# A nanobody against a MarR family regulator

One glutamate stood out on the target: in the starting model, side chains from all three of the nanobody's binding loops (CDRs) converged on it. It belonged to a helix of a DNA-binding MarR family transcriptional regulator from Actinomycetes. The structures here were computed, not measured, and every effect on binding should be read as a prediction drawn from them.

Target sequence: MTSDHAVPLSKTDFEELARFRFGIRRYLRFSEETVRKRGLTSQQYQLMLALKGYPGKDWATIQELAGRLQLRHHSVVELVNRATDRALVRREPDPADARVARVVLTASGDEILEELSEMHRDELKLIASEFRLPALGT

Starting nanobody: QVQLQESGGGLVQAGGSLRLSCAASGTKFDPLYMGWYRQAPGKEREFVATISVIGGAKYADSVKGRFTISRDNAKNTVYLQMNSLKPEDTAVYYCAVAQSRRSKTEYWGQGTQVTVSS

Residues are numbered sequentially along each chain, not by an antibody scheme. The glutamate was the target's Glu111, met by the binder's Tyr33, Lys58 and Arg101. CDR1 also lay against the target's Arg86 and Leu88, while Ile54 of CDR2 sat among the target's Arg38, Ile112, Glu115, Leu116 and Met119. Each mutant was made from, and compared with, the parent sequence, meaning the best design up to that point.

## The edge around the target's Arg38 and Arg86

The first mutant combined Val53 to Leu in CDR2 with Arg102 to Pro in CDR3, and it ranked far lower. Val53 had only grazed the target's Arg38, Gly39, Arg86 and Ile112, and Arg102 had held no lasting contact. The mutant could not be placed reliably on the target, a result these sparse contacts did not explain.

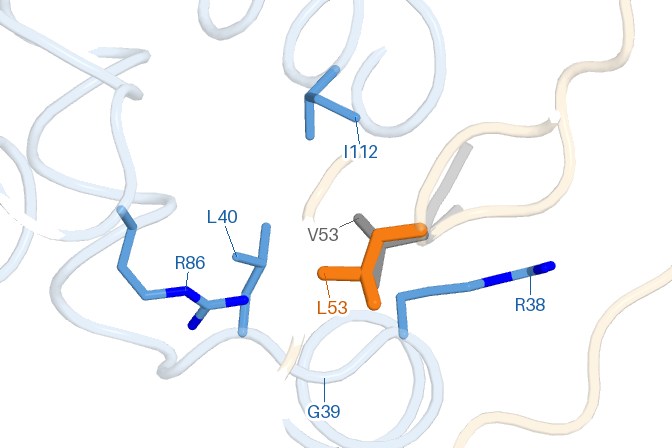
Val53 to Leu beside the target's Arg38, Arg86 and Ile112, with the old side chain in gray, the new one in orange and target residues in blue. Each close-up shows one of several predicted models, with close polar atoms joined by dashes; the text goes by what most predictions agree on, which may be fewer bonds.

Asp30 to Val, in CDR1, was predicted to boost binding. The aspartate had rested on the target's Arg86 and formed a salt bridge with it. Valine gave up both contacts, kept the backbone hydrogen bond to Arg86 and settled against the target's Gly39. Nearby, the binder's Lys28 gained a salt bridge with the target's Asp85, and Phe29 came to lie on Asp85 and Arg86, although Ile54 lost touch with Met119. Exposed salt bridges are often worth little, and better seating of the loop probably outweighed this one. Val30 was carried forward.

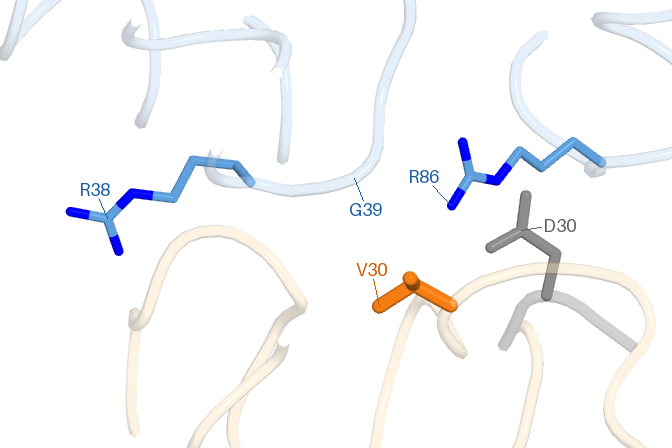
Asp30 to Val, with the target's Arg38, Gly39 and Arg86.

Val30 to Glu, together with Gly55 to Ser in CDR2, ranked far lower and gave no dependable model of the complex. Glutamate put a charge where valine had met the target's Gly39. Gly55 had hardly touched the target, but glycine permits backbone angles that serine resists. Either replacement could have been responsible.

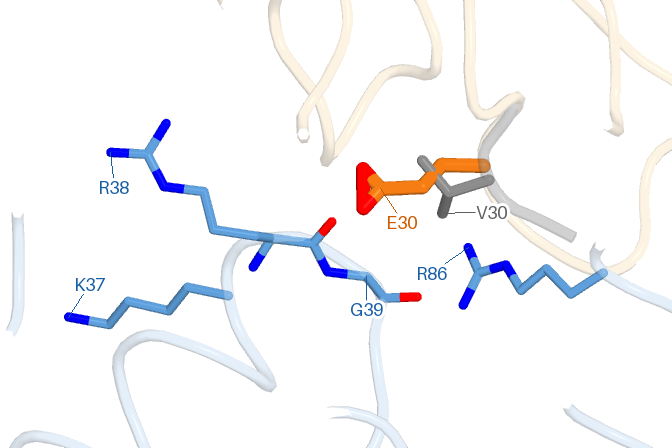
Val30 to Glu, laid onto the parent's pose near the target's Arg38, Gly39 and Arg86.

## The helix face around the target's Glu111

Tyr33 to Phe, in CDR1, left the ranking essentially unchanged. The ring still lay on the target's Ser108 and Glu111, but without its hydroxyl it could no longer hydrogen-bond to Glu111. Elsewhere, the binder's Gly56 gained a backbone hydrogen bond to the target's Glu115, and Leu32 lost contact with Ile112. The hydroxyl appeared dispensable, but the parent sequence kept Tyr33.

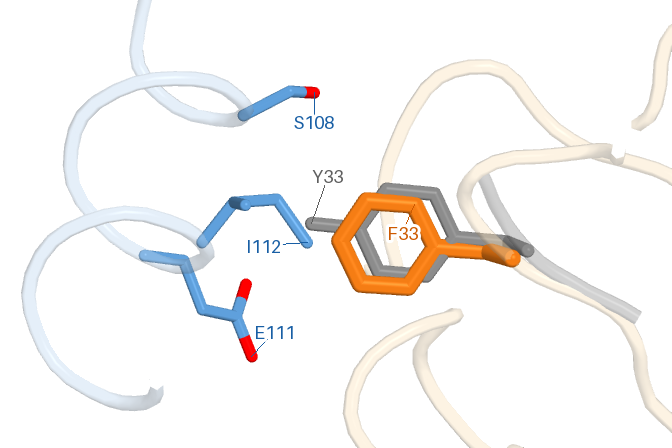
Tyr33 to Phe, with the target's Ser108, Glu111 and Ile112.

Pairing Val53 to Leu with Arg101 to Asp in CDR3 produced a mutant that ranked higher. The longer leucine traded the target's Ile112 for Arg38 and Leu40. Arg101 had formed salt bridges with the target's Glu111 and Glu115, whereas aspartate merely brushed Ser108. The binder's Tyr33 and the backbone of Ser100 gained hydrogen bonds to Ser108, and Gly56 gained one to Glu115, while Leu32 and Gln99 lost some packing. New nonpolar contact and hydrogen bonds may have repaid the lost charge pairs, though neither replacement could be credited alone. Both entered the parent sequence.

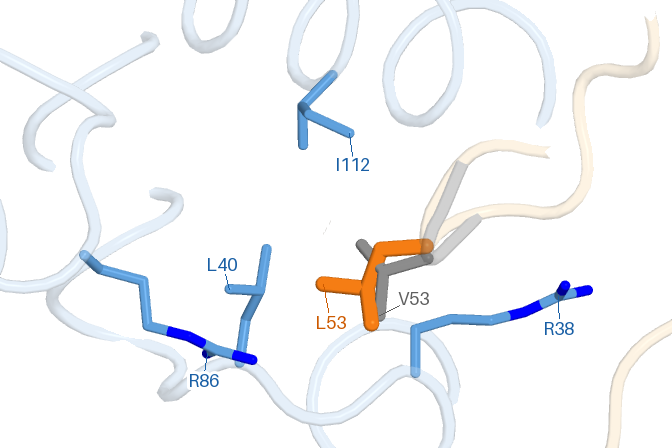
Val53 to Leu, with the target's Arg38, Leu40 and Ile112.

Next came Tyr33 to Phe with Arg102 to Pro, a combination predicted to boost binding. Phenylalanine lost the hydrogen bonds to the target's Ser108 and Glu111, but kept its packing on both and reached Ile112. Arg102, by then salt-bridged to Glu111, gave way to a proline resting on the target's Ala107 and Ser108. The binder's Ser100 now met the target's Thr106, Gln99 made a backbone hydrogen bond to Ser108, and Leu32 returned to Arg86, while Leu53 and Asn73 lost contacts with Arg38. Proline restricts the backbone and may have held CDR3 in a shape suited to this surface.

Both replacements were kept. The parent sequence now contained Leu53 and Pro102, the very pair that had ranked far lower in the starting nanobody, so their effect depended on the residues around them.

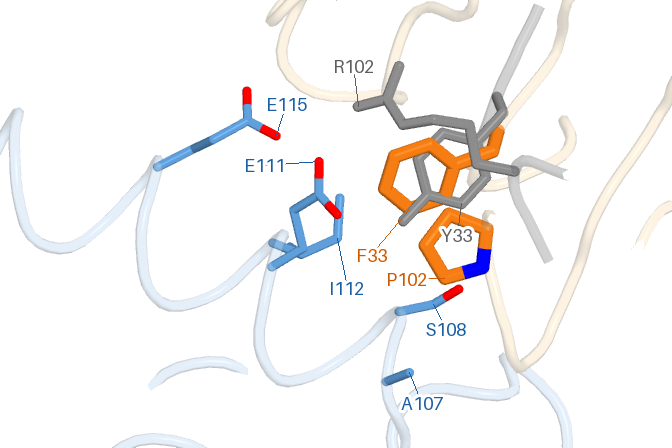
Tyr33 to Phe and Arg102 to Pro, with the target's Ala107, Ser108, Glu111 and Ile112.

## The nonpolar contacts of CDR1 and CDR2

A mutant with Phe33 to Val and Ile54 to Val ranked far lower, and no trustworthy pose emerged. Phe33 had covered the target's Ser108, Glu111 and Ile112, and Ile54 had fitted among Arg38, Ile112, Glu115 and Leu116. Shrinking both side chains probably left gaps around Ile112, although their separate costs were unknown.

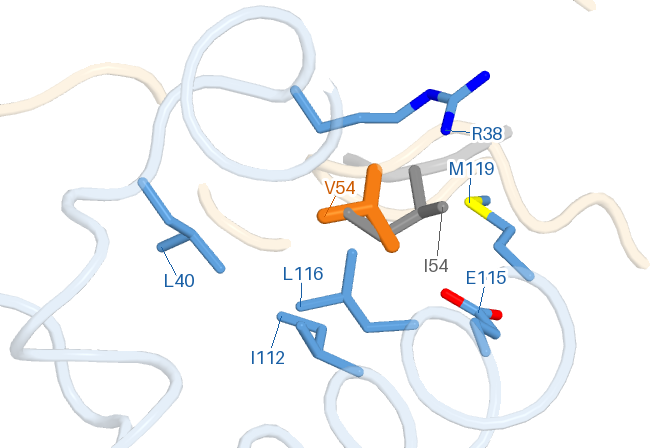
Ile54 to Val, with the target's Arg38, Ile112, Glu115 and Leu116.

Leu32 to Gln with Phe33 to Ile was predicted to diminish binding greatly. The complex again could not be modelled with confidence. Leu32 had lain along the target's Arg86, Ala87 and Leu88, where a polar amide would be a poor substitute for hydrocarbon. Isoleucine remained nonpolar but lacked the flat face of a ring. Either loss could have mattered.

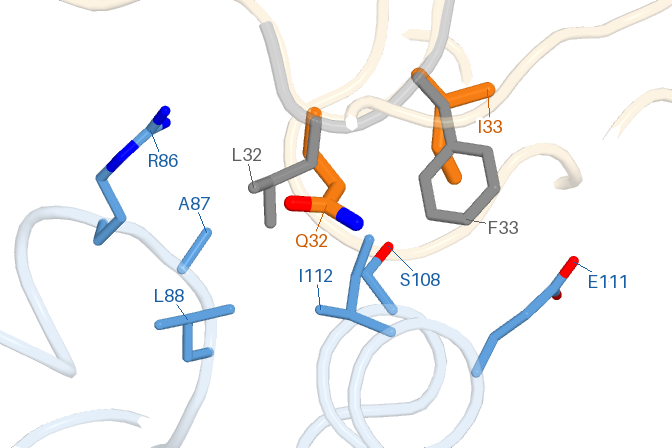
Leu32 to Gln and Phe33 to Ile, laid onto the parent's pose near the target's Arg86, Leu88, Glu111 and Ile112.

On its own, Phe33 to Ser ranked far lower, leaving no reliable binding arrangement. This mutant isolated position 33. A small polar side chain presumably could not cover the target's Ser108, Glu111 and Ile112. Since the earlier exchange of tyrosine for phenylalanine had made little difference, the ring seemed to be what counted.

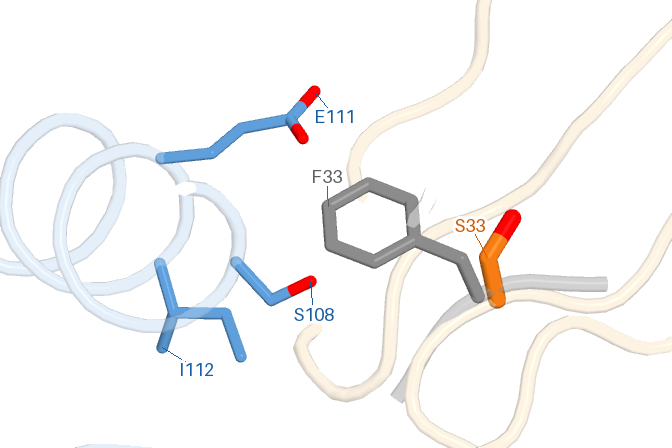
Phe33 to Ser, with the target's Ser108, Glu111 and Ile112.

With Phe33 to Tyr and Gln99 to Leu in CDR3, the design ranked far lower. Tyrosine restored the hydrogen bond to the target's Glu111 but lost Ile112. Leu99 lacked the backbone hydrogen bond that Gln99 had made to the target's Ser108, and only skimmed Arg86. The binder's Leu32, Gly56 and Ser100 each lost a contact, though Leu53 regained Arg38. Because tyrosine had been tolerated earlier, a disturbed CDR3 was the likelier cause, but this remained an inference.

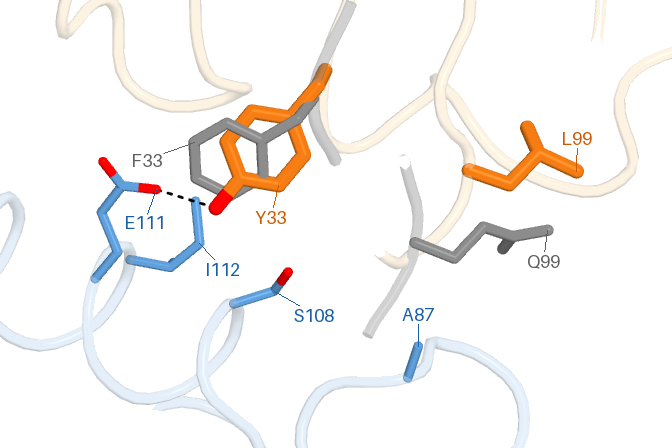
Phe33 to Tyr and Gln99 to Leu, with the target's Ala87, Ser108, Glu111 and Ile112.

Phe29 to Val plus Ile54 to Phe was predicted to diminish binding sharply, and the model settled on no convincing pose. The first replacement removed the ring that lay on the target's Asp85 and Arg86. The second put a ring into the space between the target's Arg38 and Leu116, which may have been too tight. Neither a smaller nor a larger residue had helped at position 54, though each came with a second replacement.

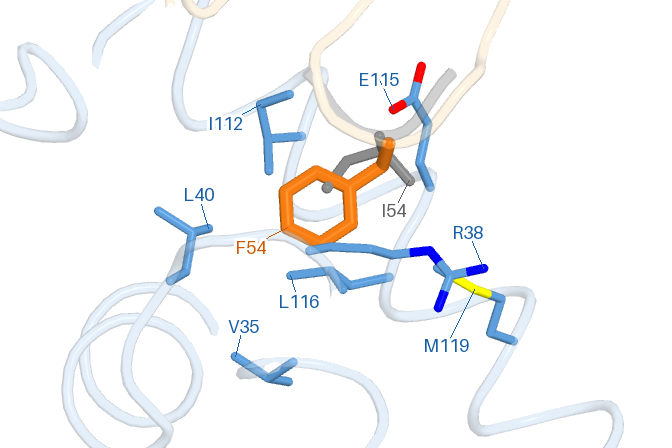
Ile54 to Phe, with the target's Arg38, Leu40, Ile112 and Leu116.

## The target's Thr106 to Ser108 and the flanking contacts

The mutant carrying Ser100 to Tyr and Pro102 to Lys ranked far lower. Ser100 had nestled against the target's Thr106 and formed backbone-to-backbone hydrogen bonds with Ala107 and Ser108. Tyrosine lost all of this and only grazed the target's Asp85 and Ala87. Lysine touched Ser108 and formed a salt bridge with Glu111, but the binder's Gln99 and Asp101 lost their backbone bonds to Ser108. Bulk at position 100, loss of the proline, or both had apparently displaced the loop.

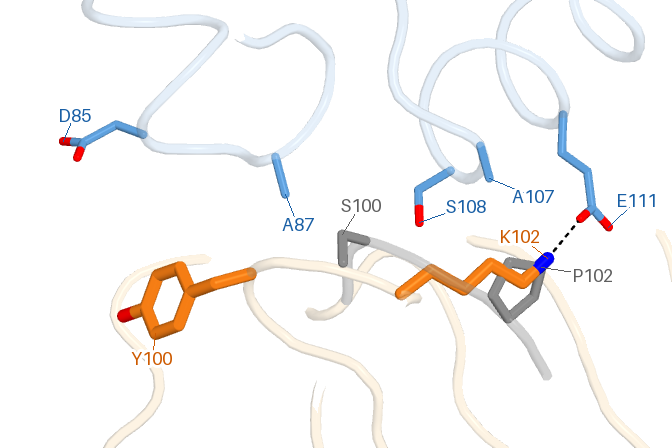
Ser100 to Tyr and Pro102 to Lys, with the parent laid onto the mutant's pose near the target's Ala87, Ala107, Ser108 and Glu111.

Ser52 to Asn in CDR2, combined with Pro102 to Met, ranked far lower and could not be positioned with any certainty. Ser52 had hydrogen-bonded to the target's Glu115, and the longer asparagine may not have matched that geometry. Methionine put a flexible chain where a rigid ring had met the target's Ala107 and Ser108. The two effects could not be separated.

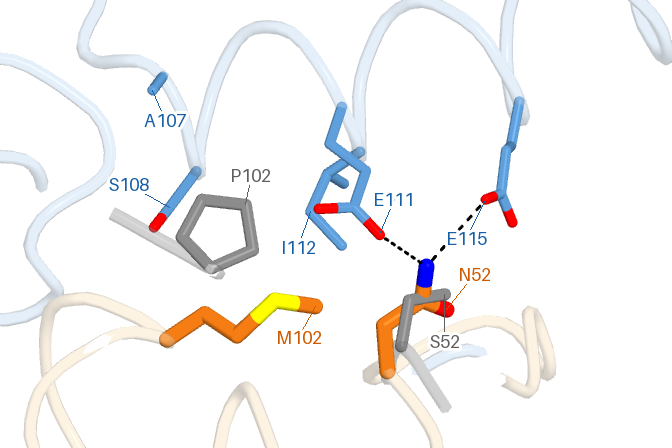
Ser52 to Asn and Pro102 to Met, with the target's Ala107, Ser108 and Glu115.

Ser100 to Thr with Pro102 to Arg was predicted to diminish binding. Threonine kept one backbone hydrogen bond to the target's Ser108, but moved from Thr106 to Ala87 and lost the backbone-to-backbone pairing. Arginine formed salt bridges with the target's Glu111 and Glu115, while the binder's Leu32, Phe33 and Gln99 each lost a contact. Added charge pairs again seemed unable to make up for a poorer fit of the loop.

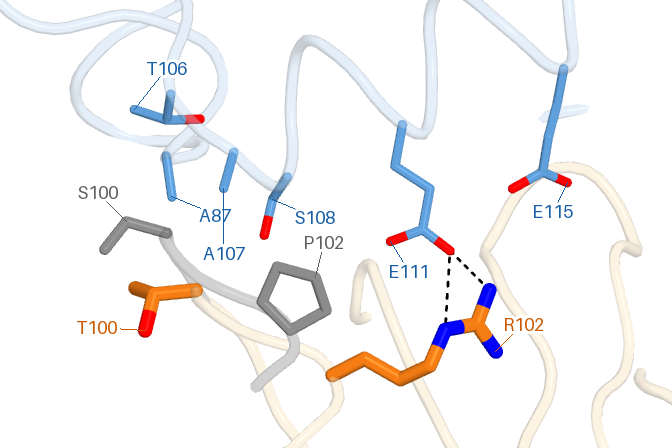
Ser100 to Thr and Pro102 to Arg, with the target's Thr106, Ser108, Glu111 and Glu115.

When Leu32 to Arg accompanied Leu53 to Thr, the mutant ranked far lower, with no credible pose. Arginine brought a positive charge toward the target's Arg86 and the nonpolar Leu88, and threonine was probably too short and polar to pack against the target's Leu40. Either change could explain the drop.

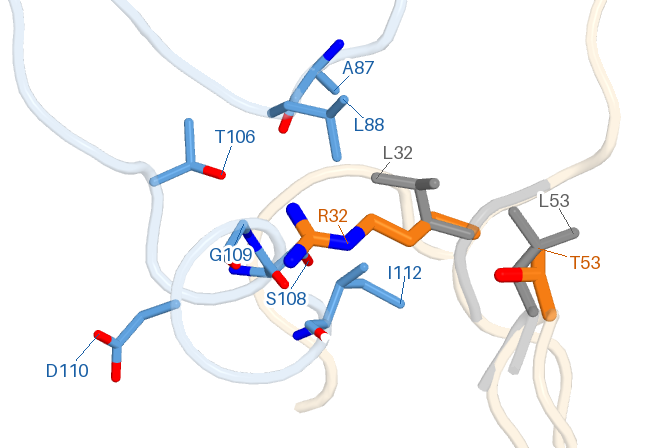
Leu32 to Arg and Leu53 to Thr, laid onto the parent's pose near the target's Ala87, Leu88 and Ile112.

The single replacement Gln99 to Trp ranked lower. The backbone hydrogen bond to the target's Ser108 survived, but the large ring made no packing contact of its own. In CDR1, Val30 and Leu32 both lost their contacts with the target's Arg86, and Leu32 picked up Ser108. The tryptophan may therefore have nudged the neighbouring loop out of place.

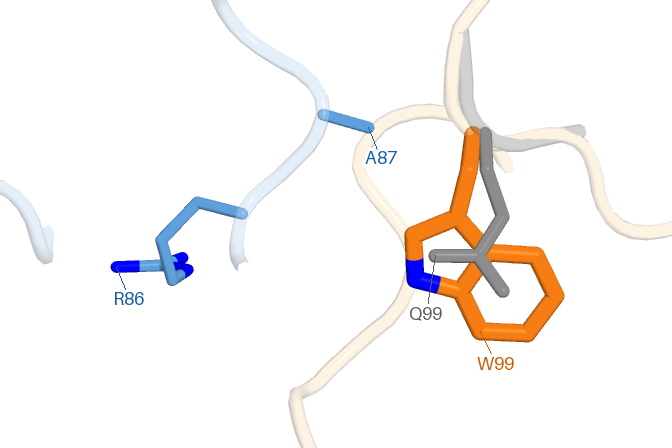
Gln99 to Trp, with the target's Arg86 and Ala87.

## The interface as a whole

The best design carried Asp30 to Val, Tyr33 to Phe, Val53 to Leu, Arg101 to Asp and Arg102 to Pro. It ranked far higher than the starting nanobody, and its interface was predicted with confidence.

Final nanobody: QVQLQESGGGLVQAGGSLRLSCAASGTKFVPLFMGWYRQAPGKEREFVATISLIGGAKYADSVKGRFTISRDNAKNTVYLQMNSLKPEDTAVYYCAVAQSDPSKTEYWGQGTQVTVSS

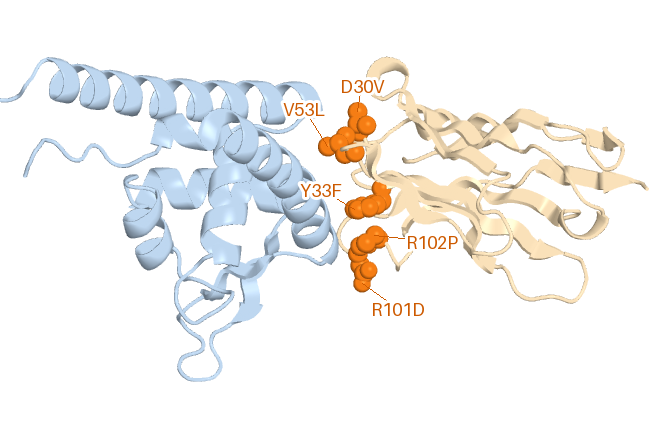
The final complex, with the target in pale blue, the binder in pale orange and the side chains that differ from the start as orange spheres.

The predictions favored an aromatic ring at binder position 33, over the target's Ser108, Glu111 and Ile112. Around it they favored aliphatic side chains: Val30 near the target's Arg86, Leu32 on Arg86 to Leu88, Leu53 on Leu40, and Ile54 between Arg38 and the helix bearing Ile112 and Leu116. The binder's Phe29 covered the target's Asp85 and Arg86, while Lys28, Ser52 and Lys58 supplied polar partners for Asp85, Glu115 and Glu111, respectively. In CDR3, the favored run was Gln99, a small Ser100, Asp101 and a rigid Pro102, which held the backbone against the target's Thr106 to Ser108.

The models argued against losing the ring at position 33 or putting tryptophan at 99. Less certainly, because these replacements came in pairs, they disfavored polar residues at 32 and 53, resizing Ile54 and enlarging Ser100. Salt bridges from CDR3 to the target's two glutamates were not worth a loss of fit: on this surface, the predictions favored close packing and backbone hydrogen bonds over additional charge pairs.